# Reading a minibinder interface, swap by swap

The target, pyrimidine dimer DNA glycosylase/endonuclease V from Enterobacteriaceae (possibly one domain of it): HQRLGKQRVECLQILNVLFGVKSSWANHPAVLMWKGYEGALIEYSLTICEEWTSRGYKDTCAAKIFNLAKANLG

The starting binder, 77 residues long: MSRELIELIRKVDKMGAPGGEAMGAESEEEAAAYYEEMVRIIDRVLARLGEDDPELRERFRLERRLAKRIIRILRRQ

Predicted starting complex, target first:
Amino acid sequence: HQRLGKQRVECLQILNVLFGVKSSWANHPAVLMWKGYEGALIEYSLTICEEWTSRGYKDTCAAKIFNLAKANLG
Amino acid sequence: MSRELIELIRKVDKMGAPGGEAMGAESEEEAAAYYEEMVRIIDRVLARLGEDDPELRERFRLERRLAKRIIRILRRQ
């Protein structure tokens, strides 16, 4: 379950870089891997958040991911 | 595009912008109700949008789907 928690946070960090909220890792391989596929990353990230909460853990990443999507995909 | 449709789109676009303030609801159920209202307004947009702007239709379909996923997450907590 610890890996799942880290995956949630890592997805949010990648989205922040892709949408220009953070600039520090713009050339990181994980970020470059998702460039152009932000919609897919958003959906994947929410799937991880859903699994996290289905296991009984609290999640604060999903709303942040939704706000990024609404601000940047439209 | 009708005036009513434009006003609905504008309302949906505003609902997510100060997400922290909206998510300042005192409970997960209050936050979920906020997103349910957003879904209801999106449904009115989609009903009026027709087939004339497929990109805009897909945008609102995506936002609707994401909002419903958020509602489920909030209610699970």

The target site is mostly helical. Its hydrophobic residues I42, L46, A62 and F66 are accompanied by acidic E43 and E50, basic K70, and a loop carrying K58 and D59. The binder meets it mainly through helix 3.

Nothing here comes from an assay: all structures and effects on binding are a model's predictions. Each trial alters the best binder so far, called the current lead.

## Trial 1: E to A at position 63, R to Q at 69, Q to N at 77

Q: Gain, loss or no change from these swaps?

A: A large predicted loss, with no reliable placement of the binder. Binder E63 pairs with target K70, and binder R69 with target E43 and E50. Neutral replacements cannot form those salt bridges, though shortening binder Q77 may also matter.

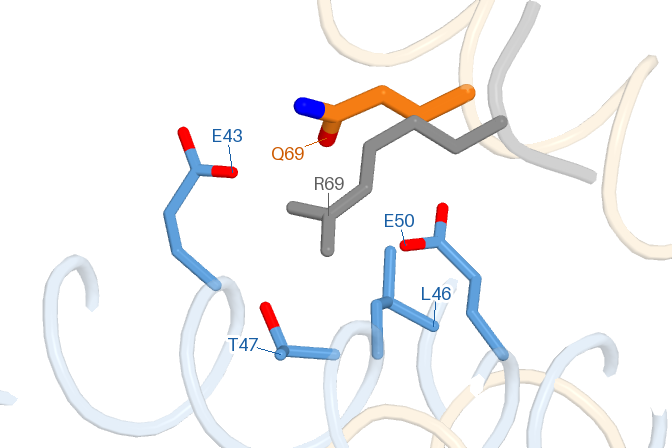
R to Q at position 69, overlaid on the earlier pose, with the old side chain gray, the new orange, and target E43, L46, T47 and E50 blue. The close-ups each come from a single predicted structure, whose polar contacts are dashed; some don't hold up in repeat predictions, and the text doesn't count them.

## Trial 2: Y to T at position 35, Q to L at 77

Q: Would this pair be expected to raise or lower binding?

A: Lower it sharply, leaving the docking uncertain. Threonine lacks the ring that binder Y35 rests against target F66, and leucine lacks the amide of binder Q77, a residue hydrogen-bonded to the target's D59 backbone. Either could be responsible.

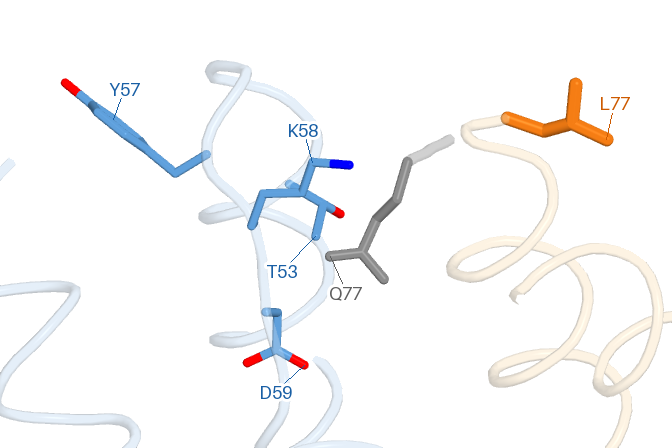
Q to L at position 77, overlaid on the earlier pose near target T53, Y57, K58 and D59.

## Trial 3: E to D at position 28, R to K at 69

Q: How would these swaps change the interaction?

A: They are predicted to strengthen it, and both carry forward. Binder K69 keeps arginine's contacts with target L46, T47 and E50 but loses E43, while position 28 stops grazing target K58. These contacts do not explain the gain.

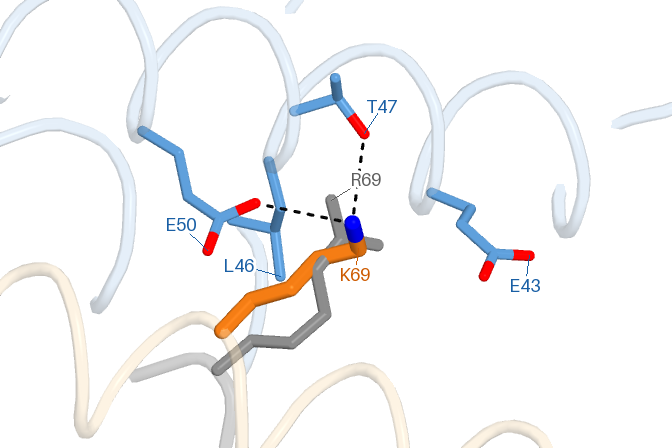
R to K at position 69, beside target E43, L46, T47 and E50.

## Trial 4: Y to M at position 35, K to R at 69, Q to H at 77

Q: Gain, loss or no change here?

A: A large computed loss, without a dependable pose. The starting binder accommodates R69, so suspicion falls on replacing Y35 and Q77, which touch the target's F66 and its K58–D59 loop respectively.

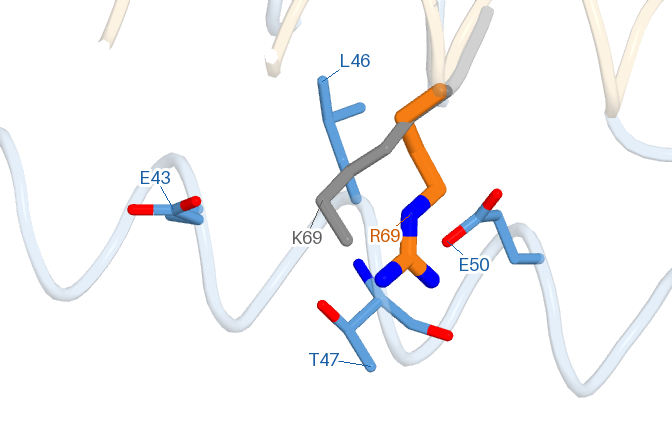
K to R at position 69, overlaid on the earlier pose near target E43, L46, T47 and E50.

## Trial 5: K to R at position 69, R to G at 76

Q: Relative to the current lead, should binding rise or fall?

A: It is predicted to fall steeply, and no clear complex emerges. Binder R76 hydrogen-bonds to the target's E50 backbone and leans on its S54. Glycine removes that side chain and adds flexibility, which this version of the binder may tolerate poorly.

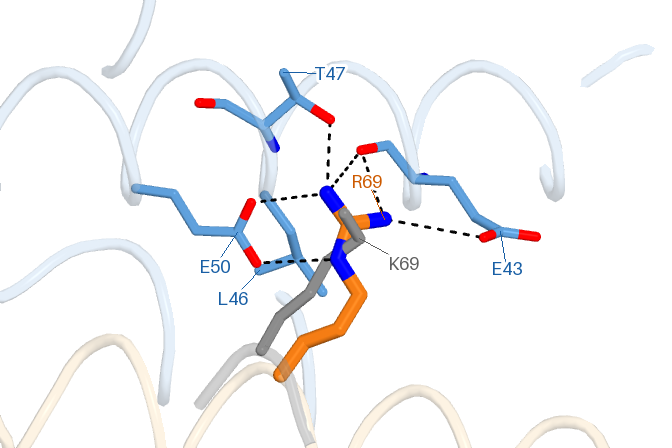
K to R at position 69, with target E43, L46, T47 and E50.

## Trial 6: I to V at positions 70 and 73

Q: What would two valines do to the interaction?

A: Strengthen it, in the model, and both are kept. Binder V70 gives up target A62, while binder V73 adds target D59 and A62 to its contacts with C49, E50 and T53. Binder A67 also regains target F66. Smaller side chains may let helix 3 settle closer.

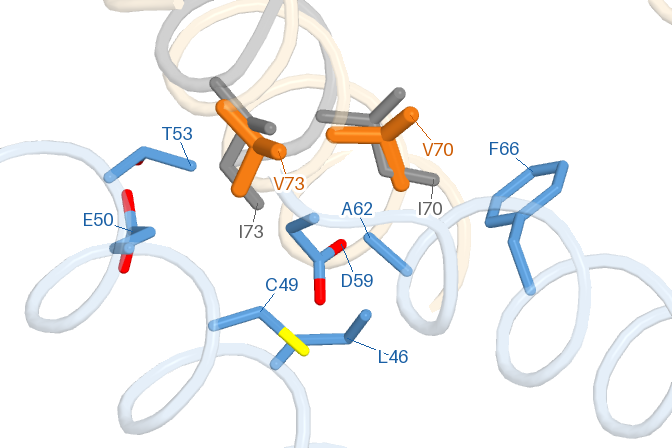
I to V at positions 70 and 73, among target L46, C49, E50, T53, D59, A62 and F66.

## Trial 7: G to A at position 16, K to R at 69, R to G at 76

Q: Gain, loss or no change from this trio?

A: Essentially no predicted change, so the current lead stays. Binder A16 touches target K70, and binder R69 and D28 gain salt bridges to target E43 and K58 respectively. Contacts fade at binder positions 12, 66 and 76, perhaps offsetting this.

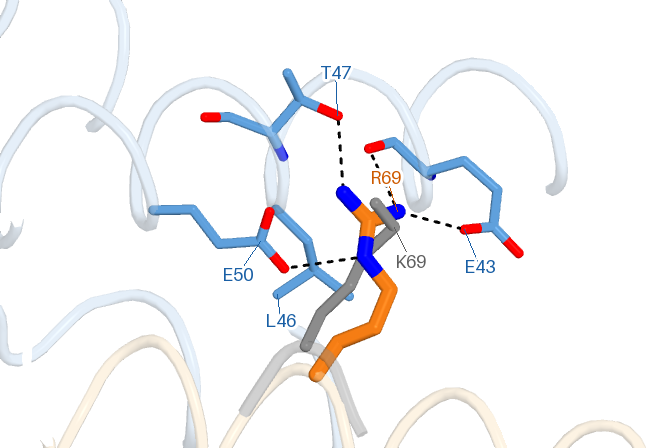
K to R at position 69, facing target E43, L46, T47 and E50.

## Trial 8: G to L at position 20, K to R at 69, R to G at 76

Q: Would this combination raise or lower binding?

A: Raise it, by prediction, and all three swaps carry forward. Binder R69 and D28 gain the same salt bridges as in trial 7, and binder L62 now meets target L73. Binder L20 makes no lasting target contact, so any contribution is probably indirect. The swaps at 69 and 76 are those of trial 5: their effect evidently depends on the surrounding sequence.

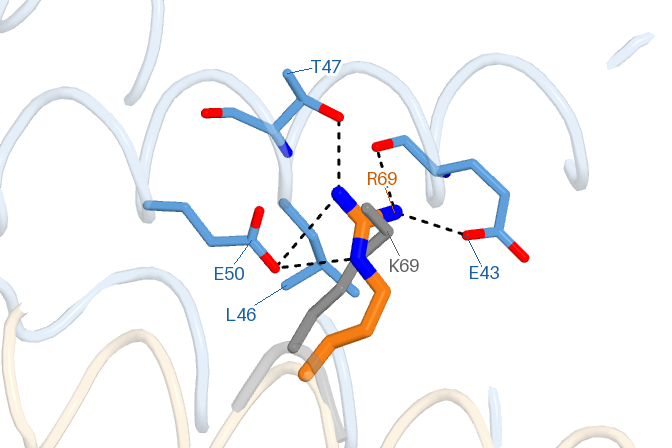
K to R at position 69, near target E43, L46, T47 and E50.

## Trial 9: Y to M at position 35, R to H at 72

Q: How would the interaction respond?

A: It is predicted to weaken. Binder M35 still touches target F66, but binder H72 merely rests against target E50, where arginine forms a salt bridge. Histidine is mostly uncharged, a plausible cause. Binder D13 also loses its bridge to target K70.

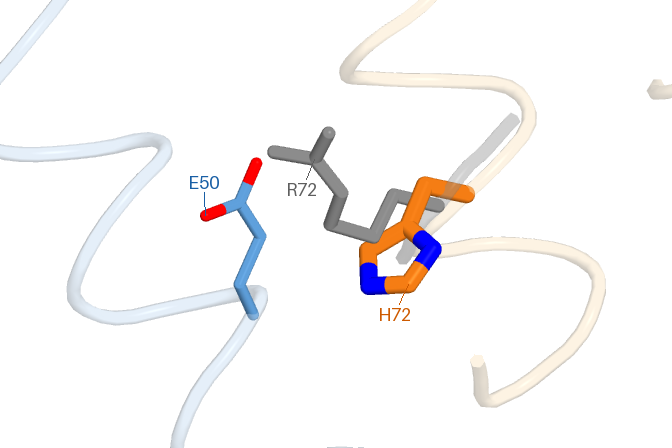
R to H at position 72, beside target E50.

## Trial 10: R to N at position 69, R to K at 72

Q: Gain, loss or no change from replacing these arginines?

A: A heavy predicted loss, with the binder's position unresolved. Lysine preserves the charge facing target E50, but asparagine is short and neutral, so losing binder R69's bridges to target E43 and E50 is the likelier cause.

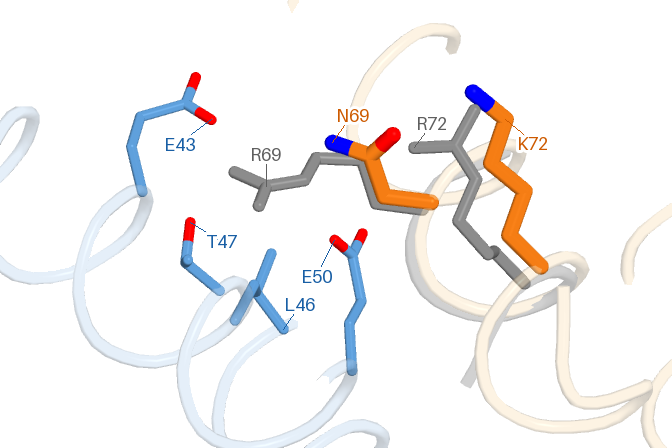
R to N at position 69 and R to K at 72, overlaid on the earlier pose near target E43, L46, T47 and E50.

## Trial 11: D to G at position 13, L to A at 66

Q: Should we expect higher or lower binding?

A: Far lower, in a prediction that yields no trustworthy pose. Glycine removes the acid paired with target K70, and alanine probably cannot fill leucine's space against target I42 and F66. The two effects cannot be separated.

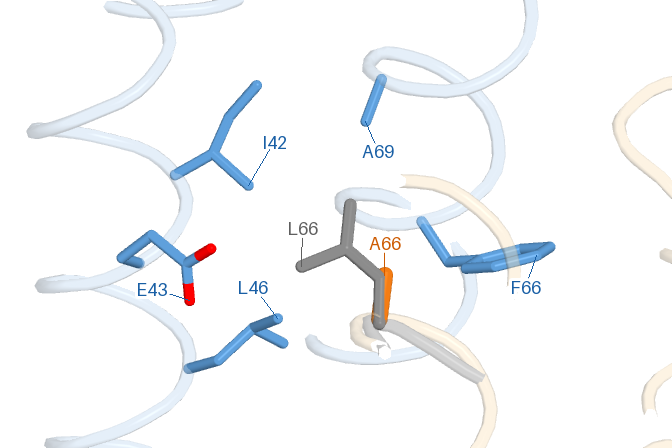
L to A at position 66, overlaid on the earlier pose near target I42, E43, L46, F66 and A69.

## Trial 12: V to A at position 12, P to A at 18, M to V at 23

Q: How would these helix 1 swaps change the interaction?

A: They strengthen the modelled interaction and join the current lead. Binder position 12 loses its backbone hydrogen bond to target K70, but binder V23 newly meets target T60 and A63, and binder L20 now lies against target A63, K64 and N67. Removing proline may help the helix settle, though no swap is tested alone.

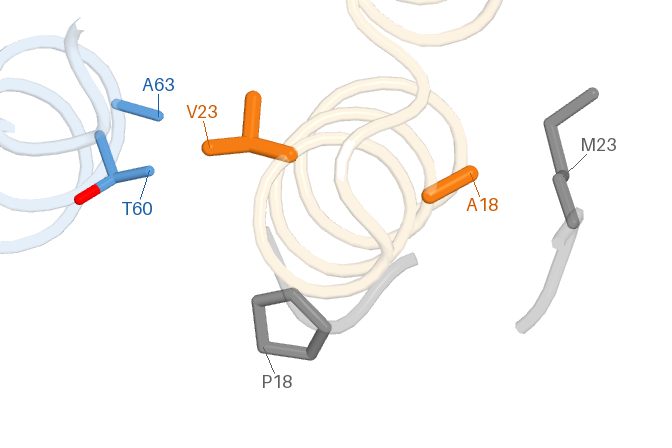
M to V at position 23 and P to A at 18, with the old binder overlaid on the new pose near target T60 and A63.

## Trial 13: M to F at position 38, R to L at 72

Q: Gain, loss or no change from this pair?

A: A predicted loss. Binder F38 keeps methionine's partners, target F66 and K70, while binder L72 lets go of target E50. As in trial 9, the missing salt bridge is a reasonable suspect.

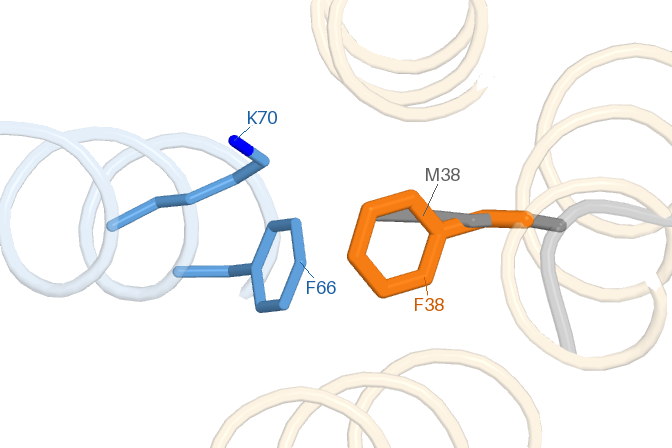
M to F at position 38, beside target F66 and K70.

## Trial 14: V to Q at position 23, R to Y at 59, L to I at 66

Q: Would these swaps raise or lower binding?

A: Lower it greatly, the model suggests, with no settled arrangement. Glutamine is larger and more polar than the valine against target T60 and A63. Tyrosine may forfeit arginine's hydrogen bonds to the target backbone at K70 and L73, and isoleucine changes the shape facing target I42 and F66. Any could contribute.

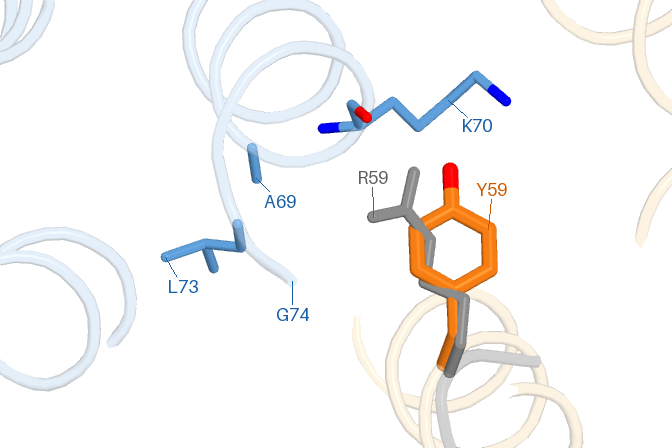
R to Y at position 59, overlaid on the earlier pose near target A69, K70, L73 and G74.

## Trial 15: E to Y at position 63, R to L at 69

Q: What happens to the interaction?

A: It is predicted to weaken severely, and the binder cannot be placed reliably. As in trial 1, the charges pairing with target K70, E43 and E50 disappear together, which probably explains it.

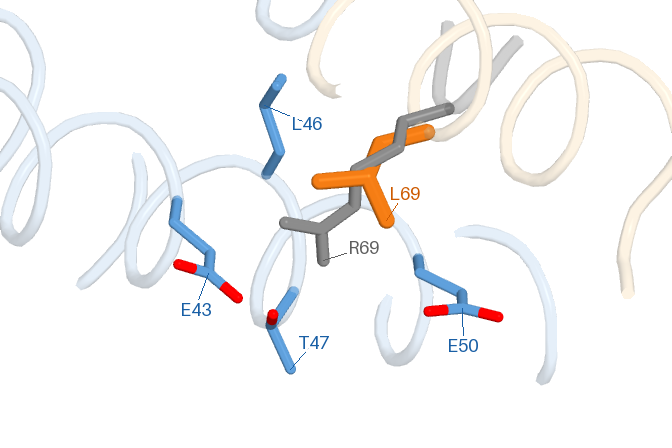
R to L at position 69, with target E43, L46, T47 and E50.

## Trial 16: E to A at position 26, R to Q at 59

Q: Gain, loss or no change this time?

A: No appreciable computed change, and the current lead stands. Binder A26 releases target K58, and binder Q59 only brushes target G74, giving up arginine's hydrogen bonds. These contacts appear dispensable.

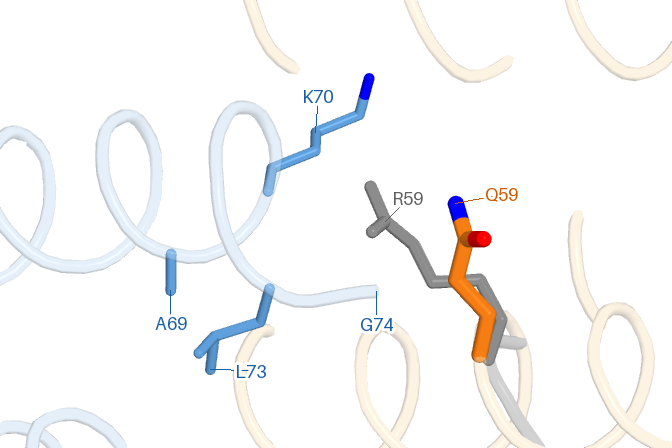
R to Q at position 59, near target A69, K70, L73 and G74.

## Trial 17: E to Q at positions 26 and 63, R to H at 65

Q: Relative to the current lead, would binding rise or fall?

A: Predicted binding falls sharply, without a convincing pose. Position 26 accepts alanine in trial 16, which points instead toward the salt bridges from binder E63 to target K70 and binder R65 to target E43.

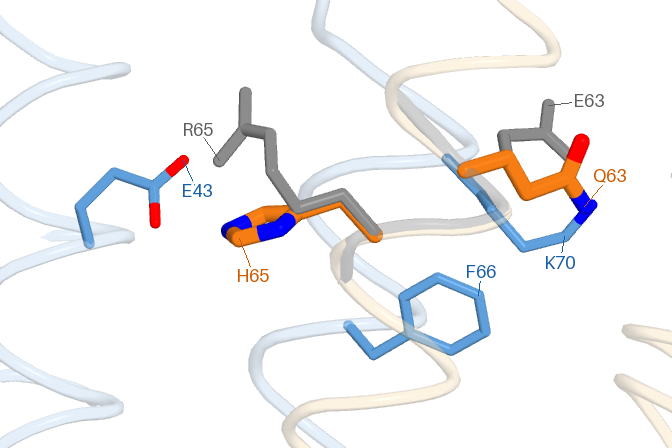
E to Q at position 63 and R to H at 65, overlaid on the earlier pose near target E43, F66 and K70.

## Trial 18: R to M at position 59, R to K at 65, V to I at 70

Q: How would these swaps alter the interaction?

A: They are expected to weaken it greatly, leaving its geometry unclear. Lysine may reach target E43 less well, and isoleucine may crowd target F66. Yet earlier binders dock with I70, and R59 seems replaceable, so the cause remains open.

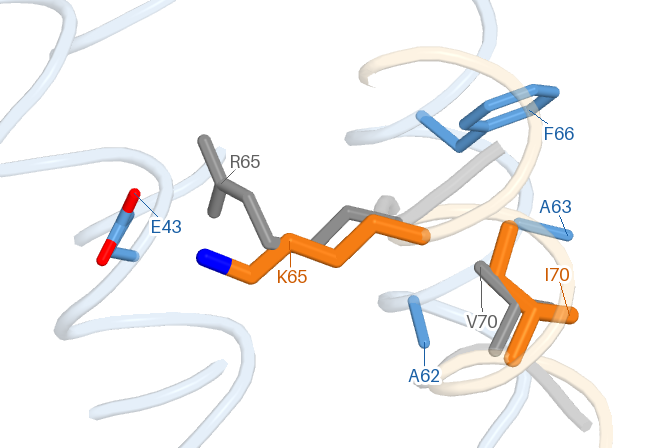
V to I at position 70 and R to K at 65, with target E43, A62, A63 and F66.

## Trial 19: V to I at position 73, G to R at 76

Q: Gain, loss or no change from restoring these residues?

A: A predicted loss. Binder R76 makes hydrogen bonds to target E50 and T53, but binder I73 loses target T53 and D59, and the salt bridges from binder E63 and R72 vanish. Added bulk may displace helix 3.

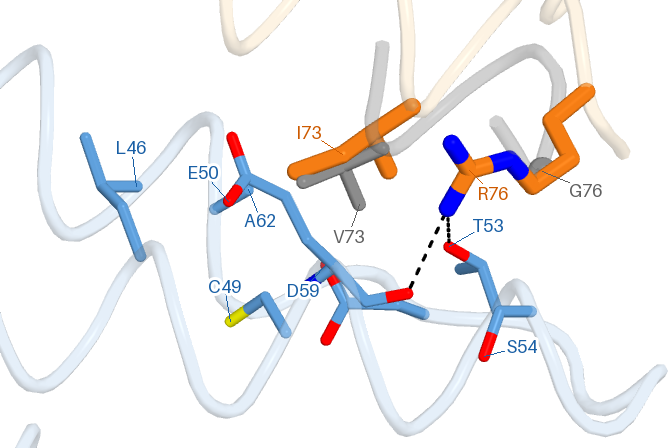
V to I at position 73 and G to R at 76, among target L46, C49, E50, T53, S54, D59 and A62.

## What the target wants

The best design comes from trial 12 and is predicted to bind far better than the start: MSRELIELIRKADKMGAAGLEAVGAESDEEAAAYYEEMVRIIDRVLARLGEDDPELRERFRLERRLAKRVIRVLRGQ

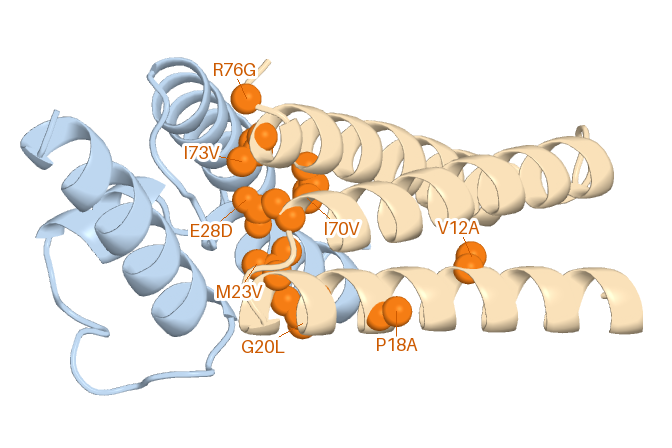
The final complex, with the target pale blue, the binder pale orange, and side chains that differ from the start as orange spheres.

The predictions favor a hydrophobic center, with binder Y35, M38, L66, A67 and V70 around target F66. They prefer compact valines at binder positions 70 and 73, introduced together, and a helix 1 that brings nonpolar L20 and V23 against target A63.

Around that center they favor complementary charges: binder R65, R69 and R72 toward target E43 and E50, and binder D13 and E63 toward target K70. Lysine can also serve at binder position 69, while E26 and R59 seem negotiable. The modelled losses warn against neutralizing helix 3's salt bridges, altering binder L66, or adding bulk at 73 and 76 together, though each warning rests on swaps made in combination.